Designing a minibinder for a WapI family immunity protein

A phenylalanine projects from a strand of the target, a WapI family immunity protein from Mucilaginibacter, and meets both a helix and a strand of a 79-residue minibinder. The structures and binding effects described here are plausible, but they are predictions, not measurements.

Target sequence: MLNKIQNQIQDIDPDLKIGSLYLWVEGYTADNQIGQGDMAYLKAPTLLDSENMVIFSPTSQAPLFSIRKLLNDLVNVYNNIEIQQAIEFEPVDSEFSLSLKNNFGQILLVIRYNSWSHNTNLEFEERIDQSYLPAIIRDLEKILERFA

Starting binder: MGFKEEVFDELIEFLKENSDLKKVEVFYEDGFIVARVIFVVEKDLSFKELLNLLKKLEAEEVELYFDEDGEIEIDIYVR

Here is the predicted structure of the unmutated complex.
Amino acid sequence: MLNKIQNQIQDIDPDLKIGSLYLWVEGYTADNQIGQGDMAYLKAPTLLDSENMVIFSPTSQAPLFSIRKLLNDLVNVYNNIEIQQAIEFEPVDSEFSLSLKNNFGQILLVIRYNSWSHNTNLEFEERIDQSYLPAIIRDLEKILERFA
Amino acid sequence: MGFKEEVFDELIEFLKENSDLKKVEVFYEDGFIVARVIFVVEKDLSFKELLNLLKKLEAEEVELYFDEDGEIEIDIYVR
């Protein structure tokens, strides 16, 4: 029963999927952001698919530099996979954040949601392996090409 | 941004047509208008169409809860 709708989540076609975190990039938040380079804010609806709960923030935003930093950090993780390292994806003013901890190719994602003002807080972990990184990197490259 | 009643009505009609709609409740909590909708999926319900309607509401946040009895609760927060 619970899996009927959750099985459809894979069909919603996000611009970026990192574990249970789904992100779309729908353009600049306003016309005055065009031409601001990496400081521009983008409309970035975000969905988090947790075990018993789905959080969807249709009005989330992300600055372009946060997306570029995530790409650069993940490329570095993939190219240096045989060490221990950690990166953070914390877009400014976002309710969502993600830590990625690489332990010699075994990757632990720590995904967080903190509502601004209504006491919903979620943190959970999930494991992926390094084979998932190339698709994430490609998706980030595609996003950045749209706003070059 | 205020509550978009016409879009909310569209969401409610979508749920009536594609599920067993159990409860609709609107209240105020901590500076938000909160719309709580409870339904049971008895047919094929398009999650993509549901998300599109939730986007049209331009809610600050939407929380969907799934219980063991197959009820789905949507809490929609509008500031």
């Amino acid at each position: 029963m619970l899996n009927k709708i959750q099985n459809q989540i894979q069909d919603i076609d996000p611009d970026l999927k990192i574990g249970s975190l789904y992100l779309w990039v729908e353009g600049y938040t306003a016309d005055n952001q065009i031409g601001q380079g990496d400081m521009a804010y983008l409309k970035a609806p975000t969905l988090l698919d947790s075990e018993n709960m789905v959080i969807f923030s249709p009005t989330s935003q992300a600055p372009l530099f946060s997306i570029r930093k995530l790409l650069n950090d993940l490329v570095n993780v993939y190219n240096n996979i045989e060490i221990q390292q950690a990166i953070e994806f914390e877009p400014v003013d976002s309710e969502f954040s993600l830590s990625l901890k690489n332990n010699f190719g075994q990757i632990l994602l720590v995904i967080r949601y903190n509502s601004w003002s209504h006491n919903t807080n979620l943190e959970f972990e999930e494991r992926i392996d390094q084979s998932y990184l190339p698709a994430i990197i490609r998706d980030l490259e595609k996003i950045l090409e749209r706003f070059a | 941004m205020g509550f978009k009643e016409e879009v909310f009505d569209e969401l409610i009609e979508f749920l009536k047509e594609n599920s067993d709609l159990k409860k609709v409740e609107v209240f105020y909590e901590d500076g938000f208008i909160v719309a709580r909708v409870i339904f049971v999926v008895e047919k094929d319900l398009s999650f993509k169409e549901l998300l599109n309607l939730l986007k049209k509401l331009e809610a600050e946040e939407v929380e969907l809860y799934f219980d063991e009895d197959g009820e789905i609760e949507i809490d929609i927060y509008v500031r």

That phenylalanine is target Phe56. The binder's third strand pairs with the target's backbone at Asn52, Val54 and Phe56, while its second helix covers the neighbouring hydrophobic surface. Below, residues belong to the binder unless assigned to the target. Each candidate is made from the running best, initially the starting binder, and only an improvement is carried forward.

Problem: Does binding get better or worse with V41F and F47T?

Solution: Most likely neither. In a loop, Phe41 adds contact with target Lys4. In the second helix, Thr47 gives up the ring's contacts with target Ile9, Ile12 and Leu47 but adds a hydrogen bond to target Gln8. The gains may offset the losses.

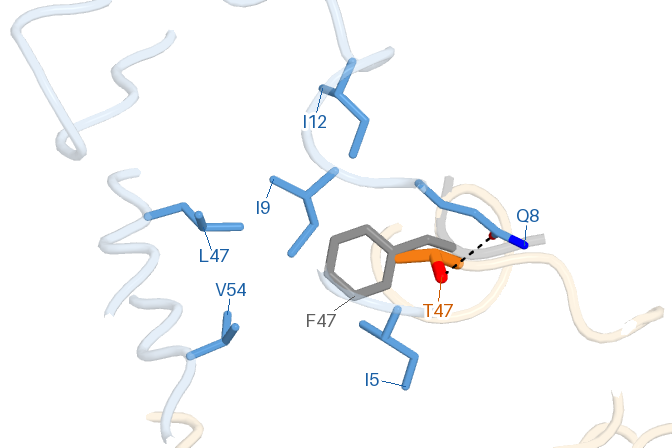
F47T beside target Ile5, Gln8 and Ile12, with the old side chain gray, the new one orange and target residues blue. In every panel, a dashed line is a polar contact in that particular model; some don't hold up in repeat predictions, and the text doesn't count them.

Problem: Do K55Q and I72M make this a weaker binder?

Solution: Yes, it is predicted to be weaker. Helical Lys55 forms a salt bridge with target Glu26, where neutral glutamine offers only a hydrogen bond. On the fourth strand, Met72 loses isoleucine's contact with target Ile5. Either loss could be responsible.

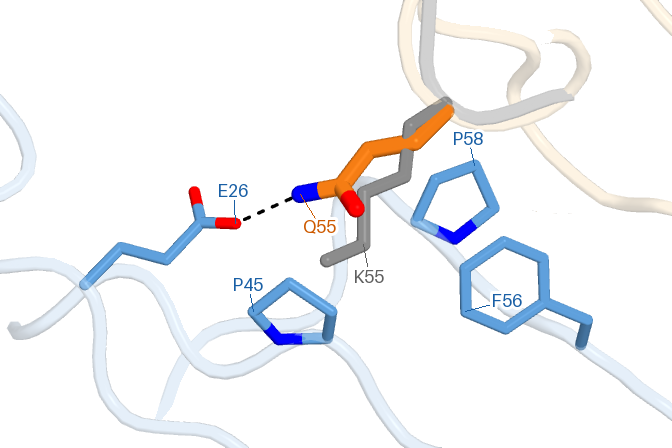
K55Q with target Glu26, Pro45, Phe56 and Pro58.

Problem: Would a candidate with D30T and E58L bind better or worse than the running best?

Solution: Neither; the prediction is about the same. Both loop positions are peripheral, which may explain it. Thr30 loses a glancing contact with target Ser117, and Leu58 only brushes target Pro58 and Thr59.

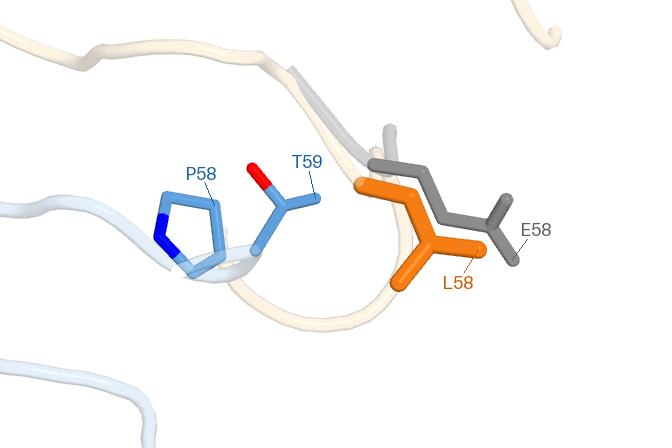
E58L near target Pro58 and Thr59.

Problem: Could E61K and L64Y weaken the interaction?

Solution: Yes, the predicted weakening is large, and no reliable bound arrangement emerges. On the pairing strand, Glu61 ordinarily hydrogen-bonds to target Tyr113 and His118, while Leu64 rests against target Val54. Lysine cannot accept hydrogen bonds as glutamate does, and tyrosine may crowd the paired strands.

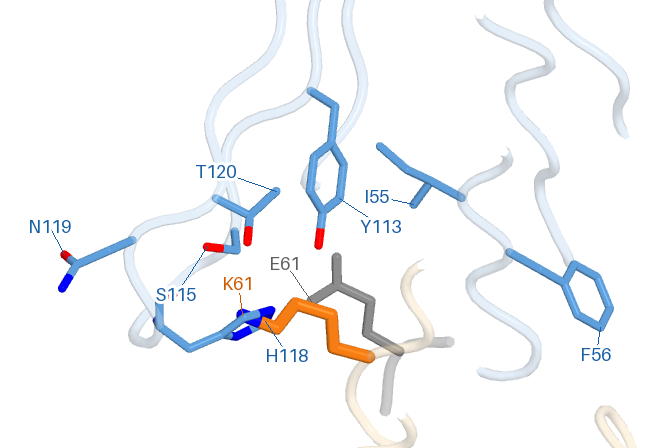
E61K overlaid on the running best's pose, with target Tyr113, Ser115 and His118.

Problem: Hypothetically, would E58H and E60H make binding worse or better?

Solution: Neither, by prediction. His58 still grazes target Thr59. His60, at the start of the pairing strand, removes a negative charge near target Glu95 and keeps the backbone hydrogen bond to target Ser57. Easing that repulsion brings no evident benefit here.

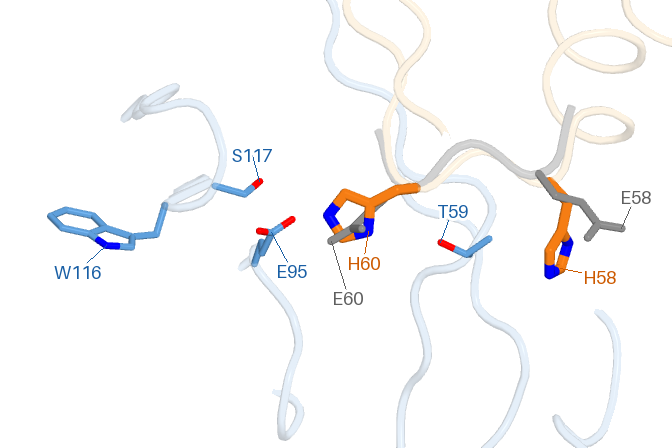
E58H and E60H near target Thr59, Glu95 and Trp116.

Problem: Does binding improve or decline with E60I and V62F?

Solution: It is expected to decline. Phe62 keeps valine's strand pairing with target Phe56 and reaches target Pro58. However, position 60 switches its backbone hydrogen bond from target Ser57 to target Thr59, which Ala59 releases. The added bulk may distort this end of the strand.

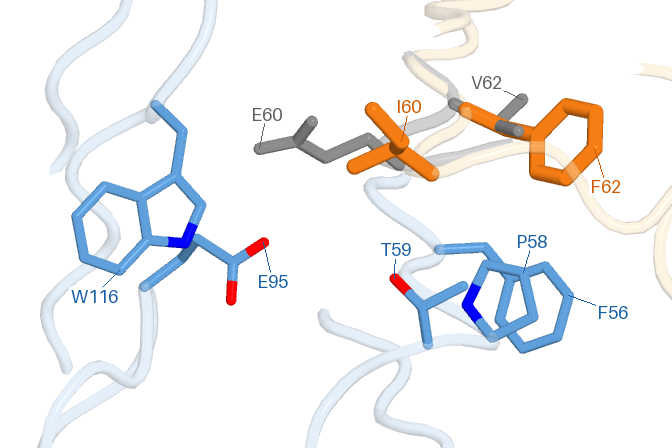
E60I and V62F with target Phe56, Pro58 and Thr59.

Problem: Would a candidate with K48R and Y77F bind better or worse than the running best?

Solution: About the same, as modelled. Helical Lys48 has no stable partner, and arginine merely skims the target around Asp11 and Asp13. On the fourth strand, Phe77 meets target His118 as tyrosine does, suggesting that the hydroxyl is dispensable.

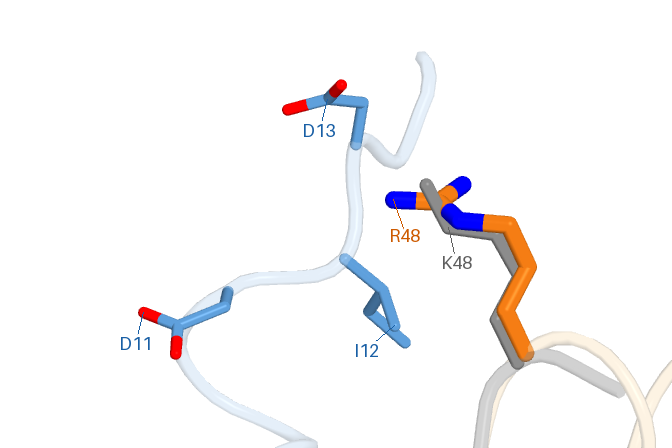
K48R near target Asp11, Ile12 and Asp13.

Problem: Could V62L and G70R weaken the interaction?

Solution: Yes, computed binding is far worse. The binder shifts: Leu62 touches target Pro58 instead of pairing with target Phe56, and backbone bonds to target Ser57 and Thr59 disappear. Arg70, on the fourth strand, scarcely reaches target Met1. Leucine may fit poorly, or losing glycine may strain the fold.

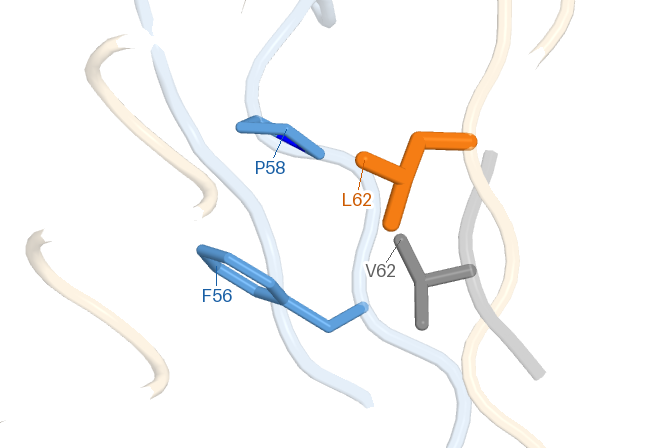
V62L with target Phe56 and Pro58.

Problem: Would F47L and A59G make binding worse or better?

Solution: Worse, according to the prediction. Leu47 retains most of the ring's contacts but misses the target's own Leu47. Gly59 loses alanine's backbone bond to target Thr59, and Glu61 lets go of target Tyr113. Flexible glycine may loosen the loop leading into the pairing strand.

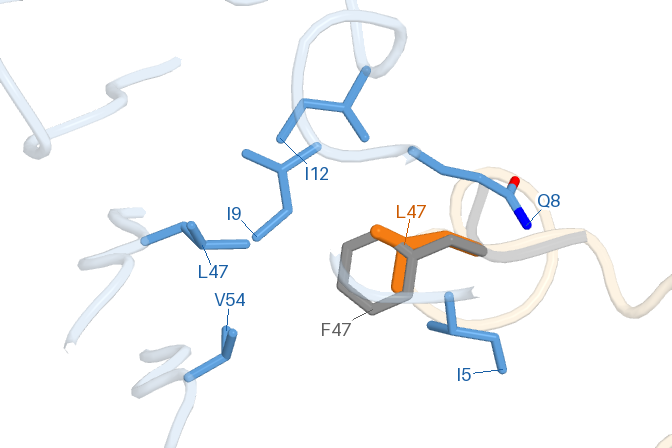
F47L among target Ile5, Ile9, Ile12 and Leu47.

Problem: Does binding get better or worse with S46V and A59I?

Solution: It is predicted to get much worse, with no dependable placement on the target. In the running best, loop residue Ser46 only grazes target Gln8, whereas Ala59 makes a backbone bond to target Thr59. Branched isoleucine may crowd that turn, though its effect is not isolated.

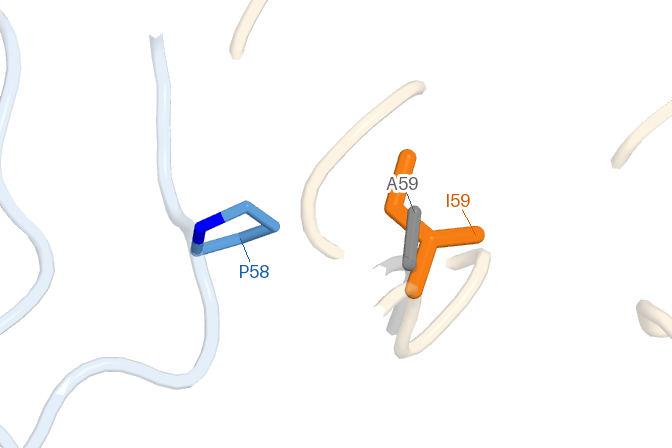
A59I overlaid on the running best's pose, beside target Pro58.

Problem: Do L54F and L64M make this a weaker binder?

Solution: No, it is predicted to be stronger, and this candidate becomes the running best. Helical Phe54 still meets target Phe56, and Met64 keeps its backbone pairing and side-chain contact with target Val54. Nearby, Lys55 and Ala59 settle against target Pro58. An aromatic partner for target Phe56, a flexible methionine, or both may improve the fit.

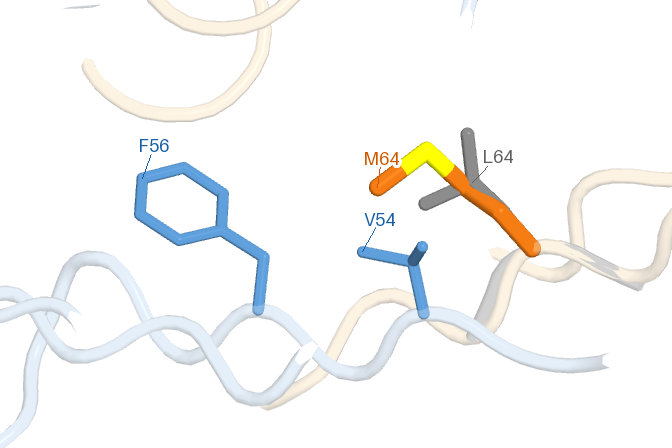
L64M with target Val54 and Phe56.

Problem: Would a candidate with F32N and Y65Q bind better or worse than the running best?

Solution: Neither; expected binding is similar. On the second strand, Asn32 trades ring contacts with target Ser117 and His118 for a hydrogen bond to that serine's backbone. Gln65 lies against target Met53 as tyrosine does. Neither ring appears essential.

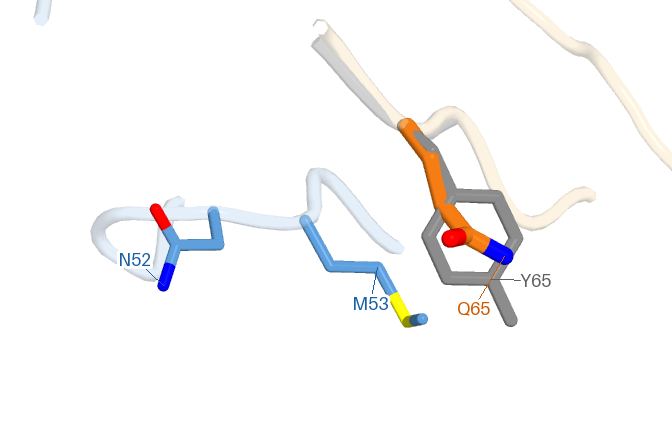
Y65Q beside target Asn52 and Met53.

Problem: Could V41I and M64I weaken the interaction?

Solution: Unlikely; it is predicted to stay similar. Ile41 keeps target Ile5 and adds target Lys4, while Ile64 preserves the pairing with target Val54. Both substitutions conserve hydrophobic character, probably enough to maintain the fit.

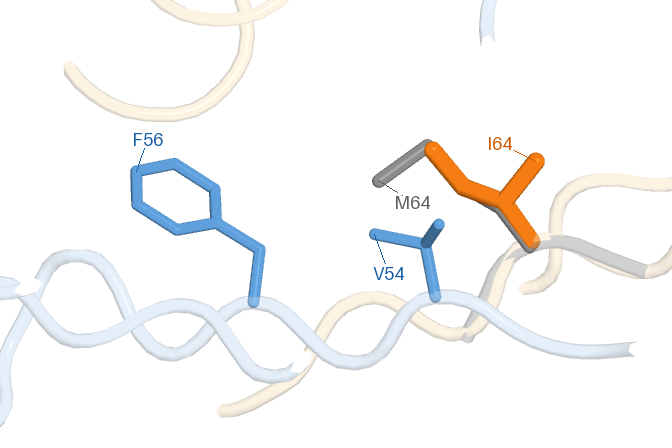
M64I with target Val54 and Phe56.

Problem: Hypothetically, would V62I and V78P make binding worse or better?

Solution: Worse, as computed. Ile62 holds the backbone pairing with target Phe56 but loses valine's packing there. Position 78 has no lasting target contact either way, although proline could disrupt the fourth strand and do indirect harm.

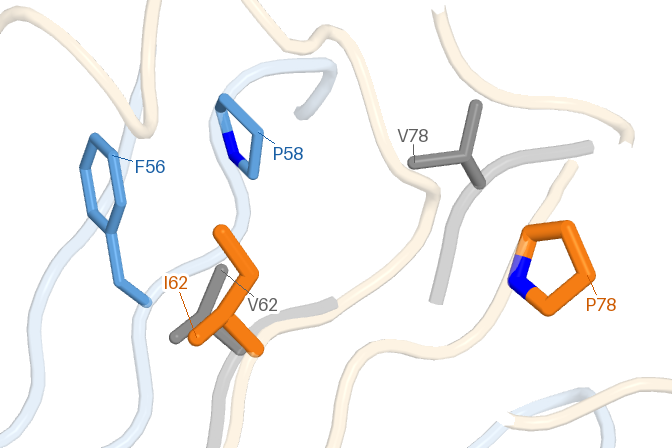
V62I and V78P with target Phe56 and Pro58.

Problem: Does binding improve or decline with F47M and L51F?

Solution: Neither is expected. Met47 loses contact with target Leu47, while Phe51, a helical turn away, keeps leucine's partners and adds target Ile9. The larger residue may compensate for its slimmer neighbour.

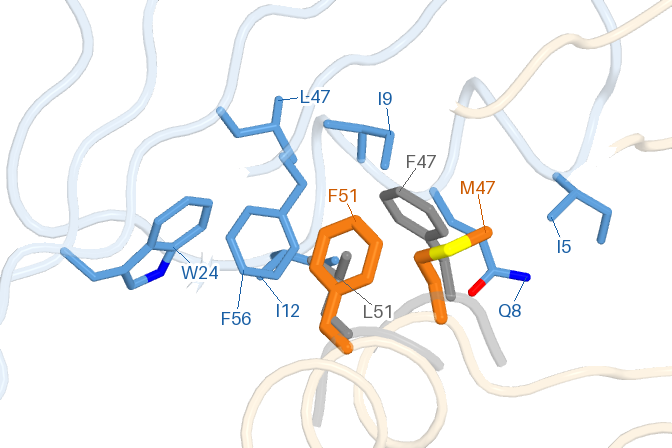
F47M and L51F among target Ile9, Ile12, Leu47 and Phe56.

Problem: Do F47L and Y65R make this a weaker binder?

Solution: No, predicted binding is stronger, and both substitutions join the running best. Leu47 keeps target Ile5, Gln8, Ile9 and Ile12 but loses target Leu47, and Arg65 takes tyrosine's place against target Met53. These contacts do not explain the gain. The earlier setback with F47L may therefore reflect A59G, although the background differs too.

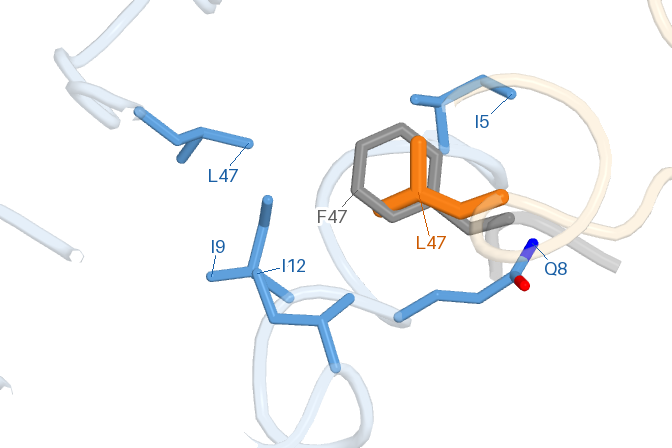
F47L with target Ile5, Gln8, Ile9 and Ile12.

Problem: Would a candidate with E60D and M64I bind better or worse than the running best?

Solution: About the same, by prediction. Asp60 retains the bond to target Ser57, and Ile64 the pairing with target Val54. These bonds use the binder's backbone, so similar side chains can plausibly stand in.

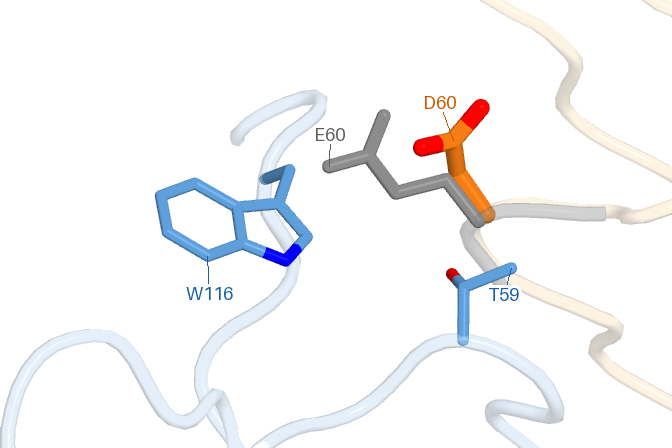
E60D near target Thr59 and Trp116.

Problem: Could E42F and L51M weaken the interaction?

Solution: Yes, weakening is predicted. Loop residue Phe42 loses glutamate's faint contact with target Lys4, and Met51 exchanges target Leu47 for target Trp24. The binder moves, surrendering backbone bonds to target Gln8 for bonds to target Gln10 and Asp11, apparently a poor trade.

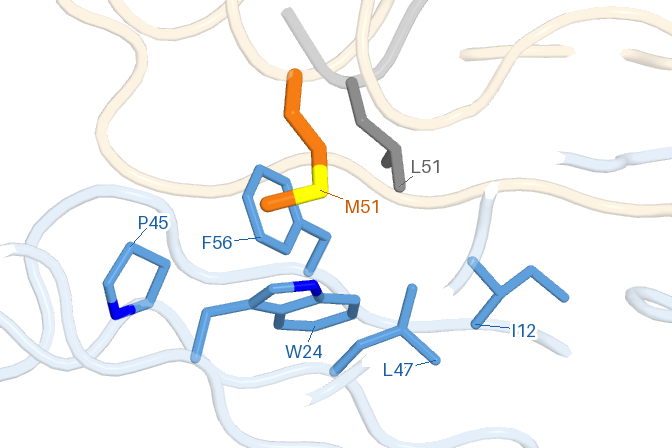
L51M among target Trp24, Leu47 and Phe56.

Problem: Would F54E and V62W make binding worse or better?

Solution: Far worse, the prediction says, and no trustworthy complex emerges. Phe54 and Val62 both ordinarily touch target Phe56. Glutamate would bring charge into that hydrophobic cluster, and tryptophan is probably too large for it.

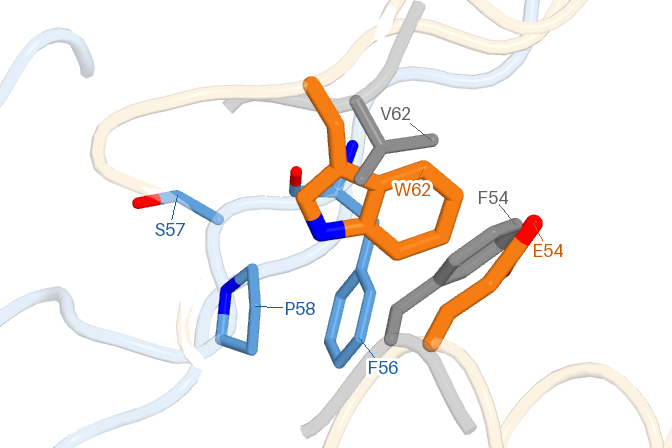
F54E and V62W overlaid on the running best's pose, with target Phe56, Ser57 and Pro58.

The best design overall carries F47L, L54F, L64M and Y65R, and is predicted to bind far better than the starting binder.

Final binder: MGFKEEVFDELIEFLKENSDLKKVEVFYEDGFIVARVIFVVEKDLSLKELLNLFKKLEAEEVEMRFDEDGEIEIDIYVR

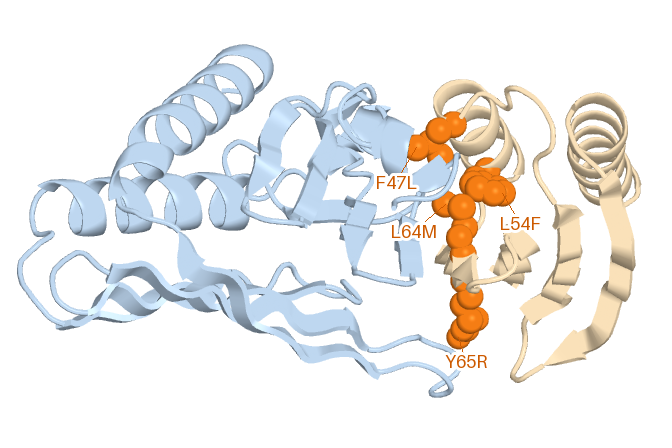
The final complex, with the target pale blue, the binder pale orange and the substituted side chains as orange spheres.

For this target, the predictions favor a strand that pairs through positions 62, 64 and 66 with target Phe56, Val54 and Asn52. Methionine or isoleucine suits position 64, and position 65 accepts a long polar side chain over target Met53. Alongside, they favor a hydrophobic helix face, with Leu47 against the target's helical isoleucines and Leu51 and Phe54 against target Phe56. Polar support comes from Lys55 facing target Glu26, and from Glu61 and Glu63 near target Tyr113.

They also favor keeping Val62 and Ala59, since every candidate altering either fares worse, although each carries a second substitution that could share the blame. With the same caution, avoid extra bulk at those positions, glycine at 59, a neutral residue at 55, positive charge at 61, tyrosine at 64 and negative charge at 54.